Antibody Fv variants against Bifidobacterium CapG

The Fv covers a largely basic surface of the Bifidobacterium capsule biosynthesis protein CapG. VL lies along a helix rich in arginine and lysine and the loop after it, while VH reaches across neighboring loop arginines to a hydrophobic patch. The structures and binding effects described here, however plausible, are computed rather than measured.

Target sequence: MGKVTRFLKKALGLLEQQTNPIRYARKIGVRIGDGCRISGRTNWGSEPWLITIGNHTALSFDCAFITHDGATWSFRGKPGYENIVKFGRIFVGDDCFIGARATILPGVHIGADSIIAAGAVVAASVPSGEVWGGCPPSD

Starting Fv: VH: QVQLQESGAGLVKPSETLSLTCGVAGGSVSGYLSSWIRQPPGKGLEWIGEIFGSVNTLYNPSLKSRVTISVDTSKSQFSLKLSSVTAADTAVYYCARGGDDIGLQDLFAYWGQGTLVTVSS VL: DIQMTQSPSILSASVGDRVTITCRASQSKNLLVAWYQQKPGKAPTLVIYDSDELLSGVPSRFSGTESGTEFTLTISSLQPDDFATYYCQQNSLNSVTFGQGTKLEIK

The two are predicted to dock like this:
Amino acid sequence: MGKVTRFLKKALGLLEQQTNPIRYARKIGVRIGDGCRISGRTNWGSEPWLITIGNHTALSFDCAFITHDGATWSFRGKPGYENIVKFGRIFVGDDCFIGARATILPGVHIGADSIIAAGAVVAASVPSGEVWGGCPPSD
Amino acid sequence: QVQLQESGAGLVKPSETLSLTCGVAGGSVSGYLSSWIRQPPGKGLEWIGEIFGSVNTLYNPSLKSRVTISVDTSKSQFSLKLSSVTAADTAVYYCARGGDDIGLQDLFAYWGQGTLVTVSS
Amino acid sequence: DIQMTQSPSILSASVGDRVTITCRASQSKNLLVAWYQQKPGKAPTLVIYDSDELLSGVPSRFSGTESGTEFTLTISSLQPDDFATYYCQQNSLNSVTFGQGTKLEIK
Repeated sequence: MGKVTRFLKKALGLLEQQTNPIRYARKIGVRIGDGCRISGRTNWGSEPWLITIGNHTALSFDCAFITHDGATWSFRGKPGYENIVKFGRIFVGDDCFIGARATILPGVHIGADSIIAAGAVVAASVPSGEVWGGCPPSD
Repeated sequence: QVQLQESGAGLVKPSETLSLTCGVAGGSVSGYLSSWIRQPPGKGLEWIGEIFGSVNTLYNPSLKSRVTISVDTSKSQFSLKLSSVTAADTAVYYCARGGDDIGLQDLFAYWGQGTLVTVSS
Repeated sequence: DIQMTQSPSILSASVGDRVTITCRASQSKNLLVAWYQQKPGKAPTLVIYDSDELLSGVPSRFSGTESGTEFTLTISSLQPDDFATYYCQQNSLNSVTFGQGTKLEIK
């Protein structure tokens, strides 16, 4: 009884992510502005409520947002580390374009009017008005 | 059963700092949104801000220059400091926490009973 | 910034009435709204989330709907326990905004 209801609710959620991705994102806790466009599935991670997307920002398909650092997993079984998980809010400014399969890491702020190249791994914050190409550090 | 309880001074002088603590019993602070909301007497609700984990804060833009929210996971507590208070900061202050279910984690599923803080000379 | 405007500010009704409280967002498509009930001298309690989802344990006479920028809370058959002030809430972008409240008075 509860299993059938839970399955149907999950199936409806997956359908909504395909048909109305903005509304789906808001239902799971993503703070997302007006005039945004999501062109496919987005991986919002485990803590979607830590993600803010500004107005008129577009996400291409298969973008991923990572809101916690899995590297602390090996410490969580040790005394004093049972609940240590490193979280970071992600902010994407207004009028940005996030390219297909880009991955945004915890704590990253992407300034307004920025373009993130397809497949980029964004490990550091990006100033406004940047075209960010991916893996190499900006220094 | 998750229960929240506010504590702190009920009277604060103008220009000083309002300081409150929320104790969380029967549940965890870690892994949940912890929030402060206030209500001036006879008026509506105003969100002050929130914290997730130890450092991930978000504040009401109209207050953010004066607000600090912090957490002490070892004591299962989170706190509010509001600096440079005036009579306009007189309100009932509530702490709140997100729910356990996915659609409730960014909402105020659990509330403290509220504490009145009066700003008066 | 999204403003949430509730109407009416005060609603008087009798036990058994169907009542509707409206919350209007100043902007934003596909916004989601939560509804809270606050009885005198007590903290608010969550009633509706995602605009139309009833929180477990809330009586089935409560329901929520949305149409464009308008959101409604409906009580199908008012009971004495429903006397309270009701607030809508949204949390788009970097802030949480409440409506100014609707006081429901039972005659």

Residues are numbered sequentially along each chain. Each design is made from, and compared with, the baseline, meaning the best design so far.

1. With VL p.Lys29Asp, in CDR-L1, predicted binding is improved. Both residues hydrogen-bond to CapG Arg26 through their backbone, so the benefit may come from reversing a positive charge near the basic helix. Contacts also shift elsewhere: VL Gln27 meets CapG Asp34, VL Asn30 bonds to CapG Asn20, and the backbone bond to CapG Arg31 passes from VL Leu93 to VL Asn91. This becomes the baseline.

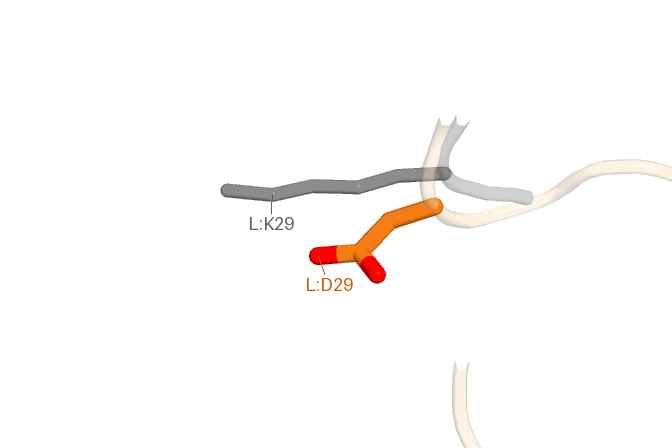
VL p.Lys29Asp, with the old side chain gray and the new one orange; CapG residues, blue in close-ups, are too distant to appear here. These views use one predicted model apiece and draw its polar contacts as dashes; the description keeps to bonds found in a majority of the models.

2. Pairing VH p.Glu50Gln with VH p.Phe52Leu, in CDR-H2, is expected to reduce affinity sharply. In the baseline, Glu50 forms salt bridges with CapG Arg31 and Arg89, and Phe52 rests against CapG Glu47, Trp49, Leu50 and Phe87. The variant cannot be placed reliably on the target. It gives up both a charge and an aromatic ring, and either loss could be responsible.

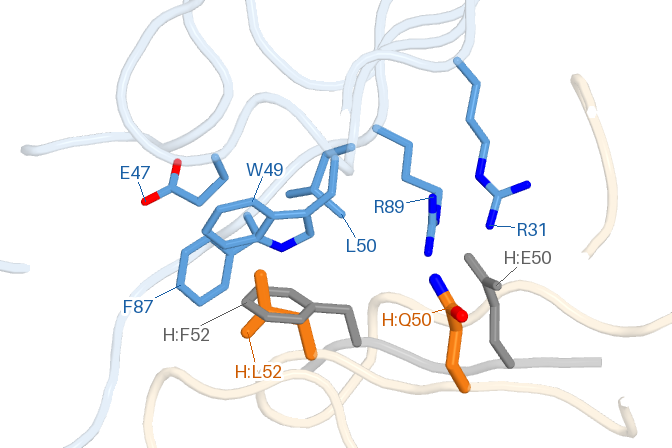
VH p.Glu50Gln and p.Phe52Leu with CapG Arg31, Glu47, Trp49, Leu50, Phe87 and Arg89.

3. VL p.Leu32Trp, in CDR-L1, is computed to be strongly unfavorable. Leucine lies against Arg23, Arg26 and Lys27 of the CapG helix, whose long side chains offer nonpolar surface beneath their charged tips. No dependable binding mode emerges with tryptophan, which is probably too bulky for that space.

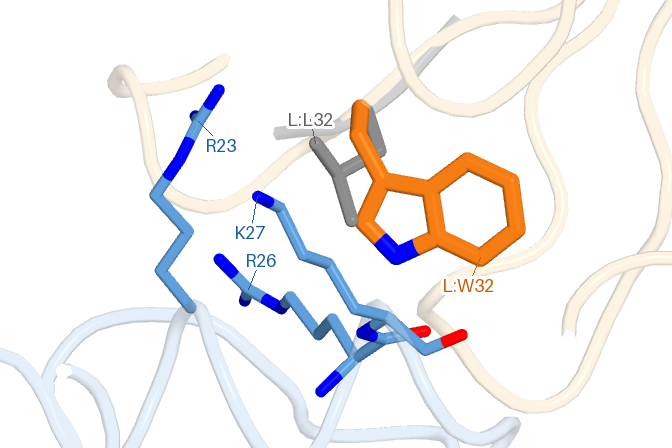
VL p.Leu32Trp, laid onto the baseline pose, with CapG Arg23, Arg26 and Lys27.

4. Predicted affinity decreases steeply with VH p.Gly103Val, in CDR-H3. The glycine only grazes CapG Lys27 and the variant's placement is uncertain, so contacts explain little. The loop may need a backbone conformation that a branched residue cannot easily adopt.

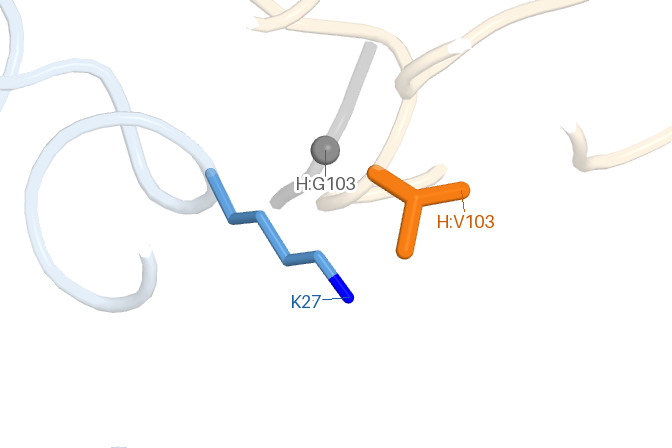
VH p.Gly103Val, superimposed on the baseline pose, beside CapG Lys27.

5. VH p.Glu50Val greatly reduces predicted binding. Valine cannot form the salt bridges to CapG Arg31 and Arg89, and no convincing complex results. Replacing the glutamate is thus damaging even with VH Phe52 intact, plausibly because the arginines lose their countercharge.

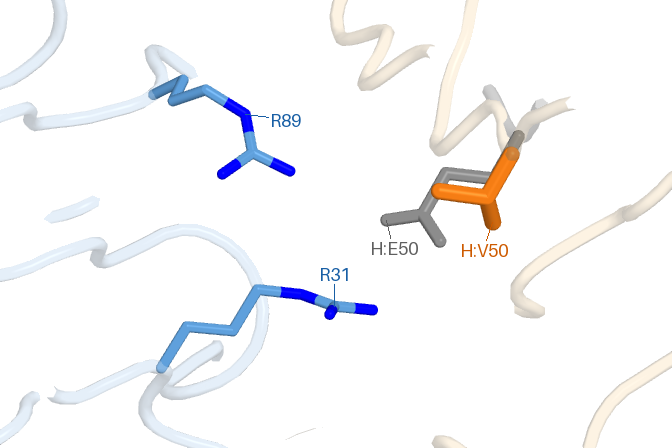
VH p.Glu50Val with CapG Arg31 and Arg89.

6. Together, VH p.Gln105Met and VL p.Asp29Tyr are computed to be highly unfavorable. Gln105, in CDR-H3, normally leans on CapG Trp49, while Asp29 makes its backbone bond to CapG Arg26. A polar amide and a negative charge disappear at once, and without a trustworthy model of the complex the blame cannot be assigned.

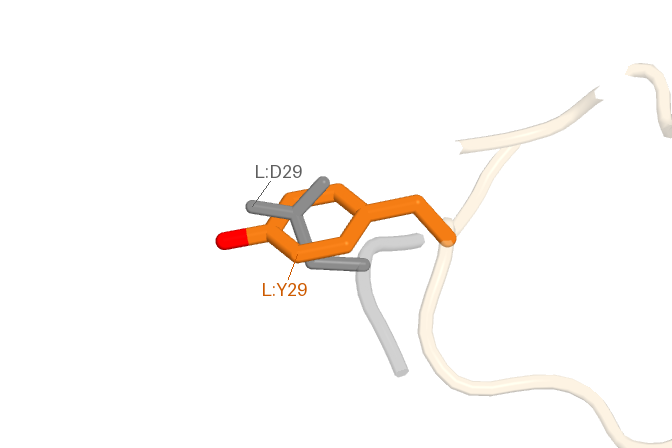
VL p.Asp29Tyr, with no CapG residue near enough to draw.

7. Combining VL p.Ser28Arg with VL p.Leu93Val is expected to enhance affinity. In CDR-L1, the serine's hydrogen bond to CapG Asp34 gives way to a salt bridge and packing with the same residue. In CDR-L3, valine sits against Thr52 on a CapG strand, whereas leucine lay on CapG Gly33. VL Asn91 loses its backbone bond to CapG Arg31. Either mutation could supply the gain, and both enter the baseline.

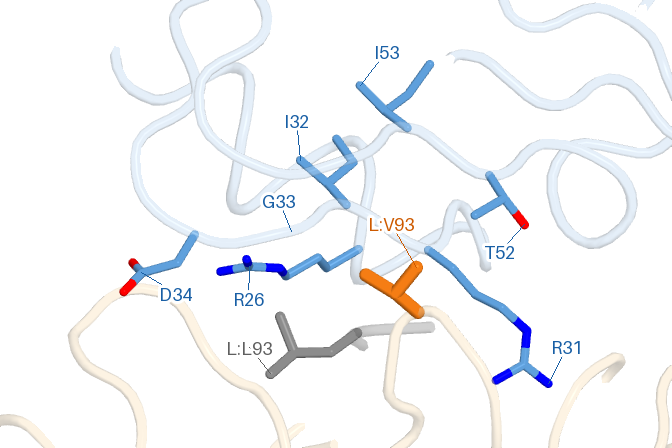
VL p.Leu93Val among CapG Arg31, Ile32, Gly33, Thr52 and their neighbors.

8. With VH p.Leu58Tyr and VL p.Ser95Asp, predicted binding is much reduced. The tyrosine, in CDR-H2, keeps leucine's contact with CapG Arg31 and extends to CapG Arg89 and Phe91. In CDR-L3, serine's backbone bond to CapG Arg31 is lost and aspartate finds no lasting partner, although VL Asn91 regains its bond to that arginine. An unpaired carboxylate or a crowded ring might outweigh the added packing, but neither is tested alone.

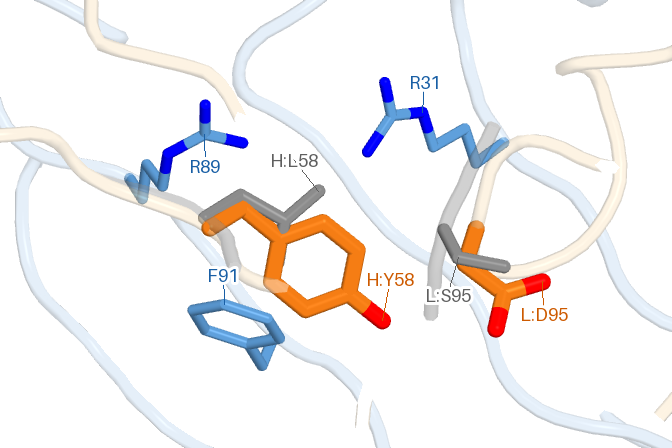
VH p.Leu58Tyr and VL p.Ser95Asp with CapG Arg31, Arg89 and Phe91.

9. VL p.Leu32Asp brings a large decrease in predicted affinity. An acid might seem a natural partner for CapG Arg23, Arg26 and Lys27, yet the Fv finds no well-defined position. Taken with the tryptophan result, this suggests that the site needs nonpolar packing of moderate size more than an opposite charge.

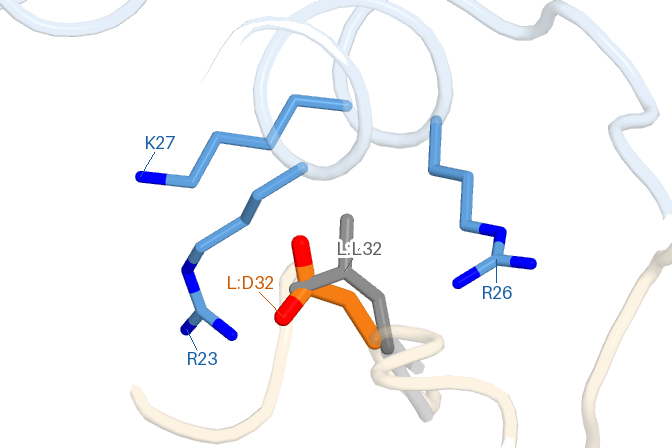
VL p.Leu32Asp, placed on the baseline pose, with CapG Arg23, Arg26 and Lys27.

10. The pair VH p.Asn56Thr and VL p.Gln27Tyr is expected to reduce affinity severely. Asn56, in CDR-H2, nestles against CapG Phe87 and Arg89 and hydrogen-bonds to their backbone, while Gln27 merely brushes CapG Asp34. The variant's bound arrangement is unresolved. The shorter reach of threonine's polar group is a reasonable suspect, though the tyrosine cannot be cleared.

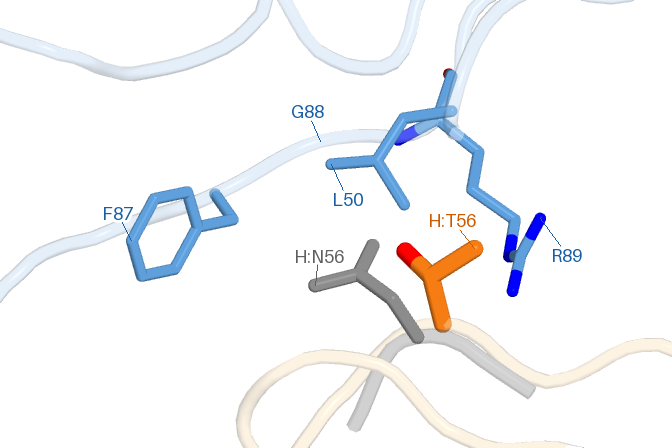
VH p.Asn56Thr, laid onto the baseline pose, with CapG Leu50, Phe87, Gly88 and Arg89.

11. Predicted binding is reduced by VL p.Val93Thr. Packing against CapG Thr52 is lost, leaving only glancing contacts with CapG Arg26, Arg31 and Ile32. Threonine has nearly valine's shape but swaps a methyl for a hydroxyl, so this spot appears to prefer a nonpolar group.

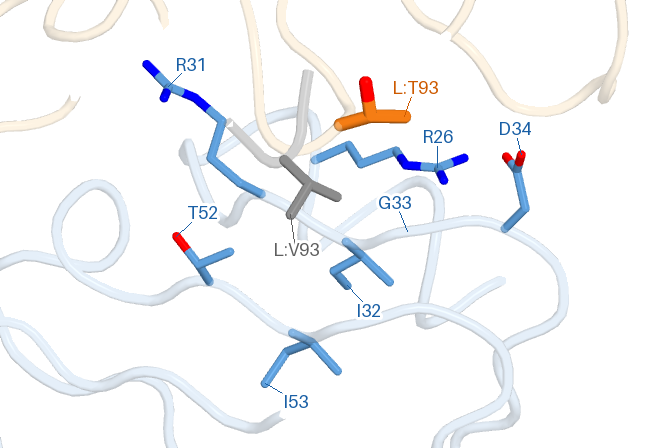
VL p.Val93Thr with CapG Arg26, Arg31, Ile32, Thr52 and nearby residues.

12. VH p.Glu50Tyr is computed to be very unfavorable. A large neutral ring replaces the acid that bridges CapG Arg31 and Arg89, and no credible complex is obtained. Every replacement tried here, including the glutamine in a double mutant, removes the charge, which points to the carboxylate as the feature that matters.

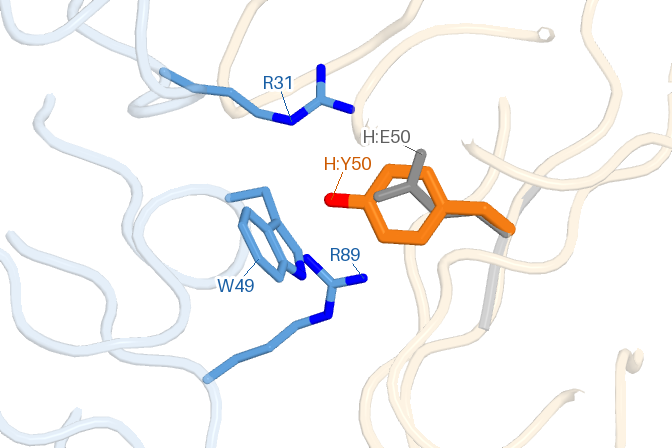
VH p.Glu50Tyr, superimposed on the baseline pose, with CapG Arg31, Trp49 and Arg89.

13. With VL p.Asn30Arg, in CDR-L1, predicted affinity decreases greatly. The asparagine hydrogen-bonds to CapG Asn20, touches CapG Arg23 and bonds through its backbone to CapG Arg26. With arginine the Fv docks differently, and the new side chain forms a salt bridge with CapG Glu47 and lies against CapG Trp49 and Phe87. Its bulk and positive charge probably fit poorly beside the basic helix.

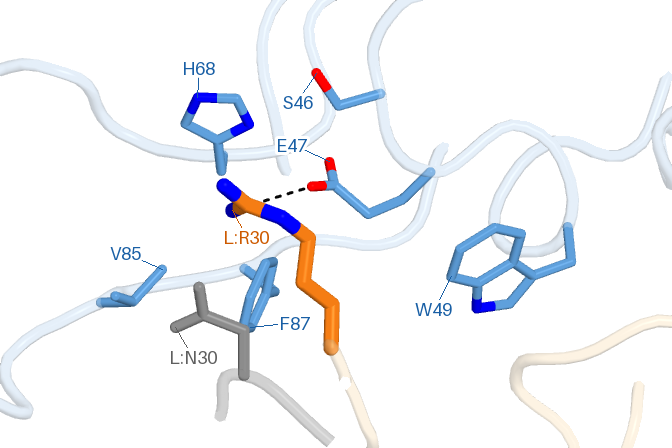
VL p.Asn30Arg, with the old binder laid onto the new pose, near CapG Glu47, Trp49 and Phe87.

14. VL p.Arg28Ser restores the starting residue, and predicted affinity increases. The salt bridge to CapG Asp34 goes and serine makes no persistent contact, so its direct interactions do not explain the gain; less positive charge near a basic target might. This becomes the baseline. It differs from design 1 only by VL Val93, which therefore earns the credit for the improvement in design 7.

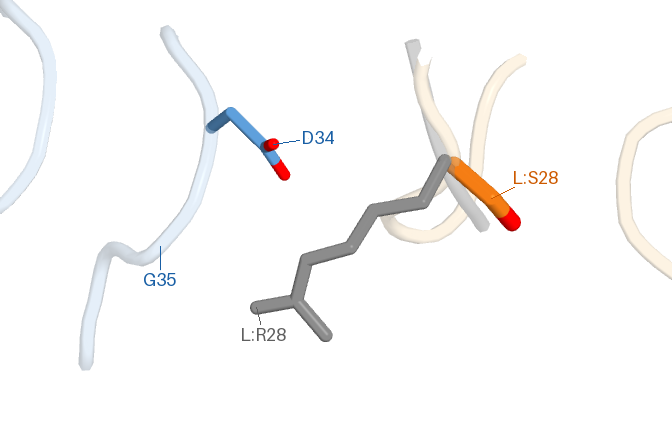
VL p.Arg28Ser beside CapG Asp34 and Gly35.

15. VL p.Asn30Gly leaves predicted binding essentially unchanged. Glycine keeps the backbone bond to CapG Arg26 but gives up the bond to CapG Asn20 and packing against CapG Ile22 and Arg23. VL Asp29 also stops resting on CapG Asp34. The asparagine side chain seems to contribute little overall, suggesting that arginine's penalty comes from what it introduces. The baseline keeps asparagine.

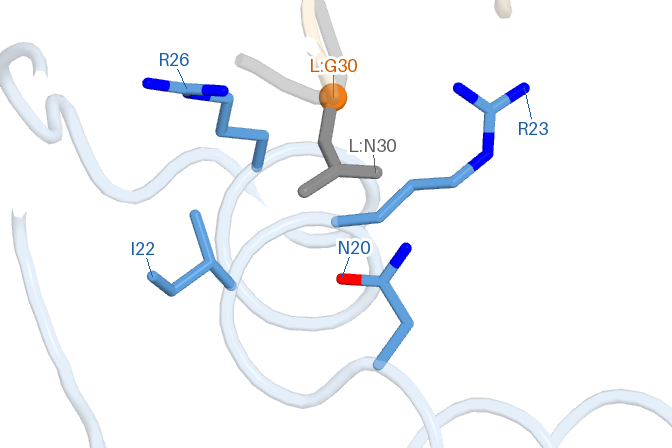
VL p.Asn30Gly with CapG Asn20, Ile22, Arg23 and Arg26.

The best of the series is design 14, which carries VL p.Lys29Asp and VL p.Leu93Val. Its modelled interface is well defined, and predicted binding is greatly improved over the starting Fv.

Final Fv: VH: QVQLQESGAGLVKPSETLSLTCGVAGGSVSGYLSSWIRQPPGKGLEWIGEIFGSVNTLYNPSLKSRVTISVDTSKSQFSLKLSSVTAADTAVYYCARGGDDIGLQDLFAYWGQGTLVTVSS VL: DIQMTQSPSILSASVGDRVTITCRASQSDNLLVAWYQQKPGKAPTLVIYDSDELLSGVPSRFSGTESGTEFTLTISSLQPDDFATYYCQQNSVNSVTFGQGTKLEIK

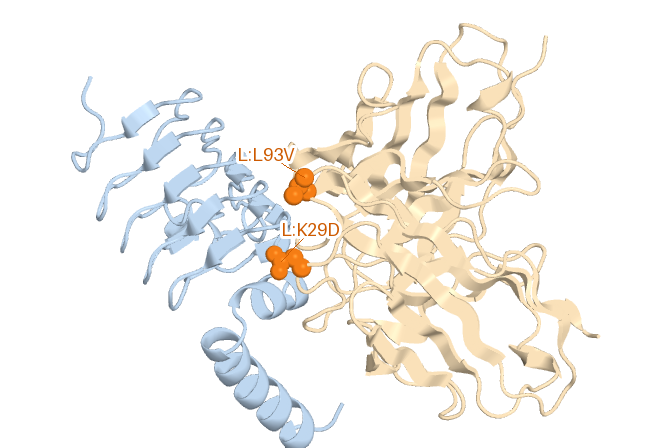
The final complex, with CapG pale blue, the Fv pale orange, and the side chains from VL p.Lys29Asp and p.Leu93Val as orange spheres.

In VH, the predictions favor glutamate at position 50, paired with CapG Arg31 and Arg89, and glycine at position 103. They also support keeping VH Phe52 and Gln105 against CapG Trp49, and VH Asn56 bonded to the target backbone, although that evidence comes only from double mutants.

In VL, they favor aliphatic side chains of fitting size: leucine at 32 against the CapG helix, and valine at 93 against CapG Ile32 and Thr52. VL positions 29 and 30 hold CapG Arg26 through their backbone. Aspartate is preferred to lysine at 29, despite the nearby CapG Asp34, and either asparagine or glycine serves at 30. The things to avoid are positive charge at VL 28 to 30, a bulky ring or an acid at VL 32, a polar group at VL 93, branching at VH 103 and loss of the charge at VH 50.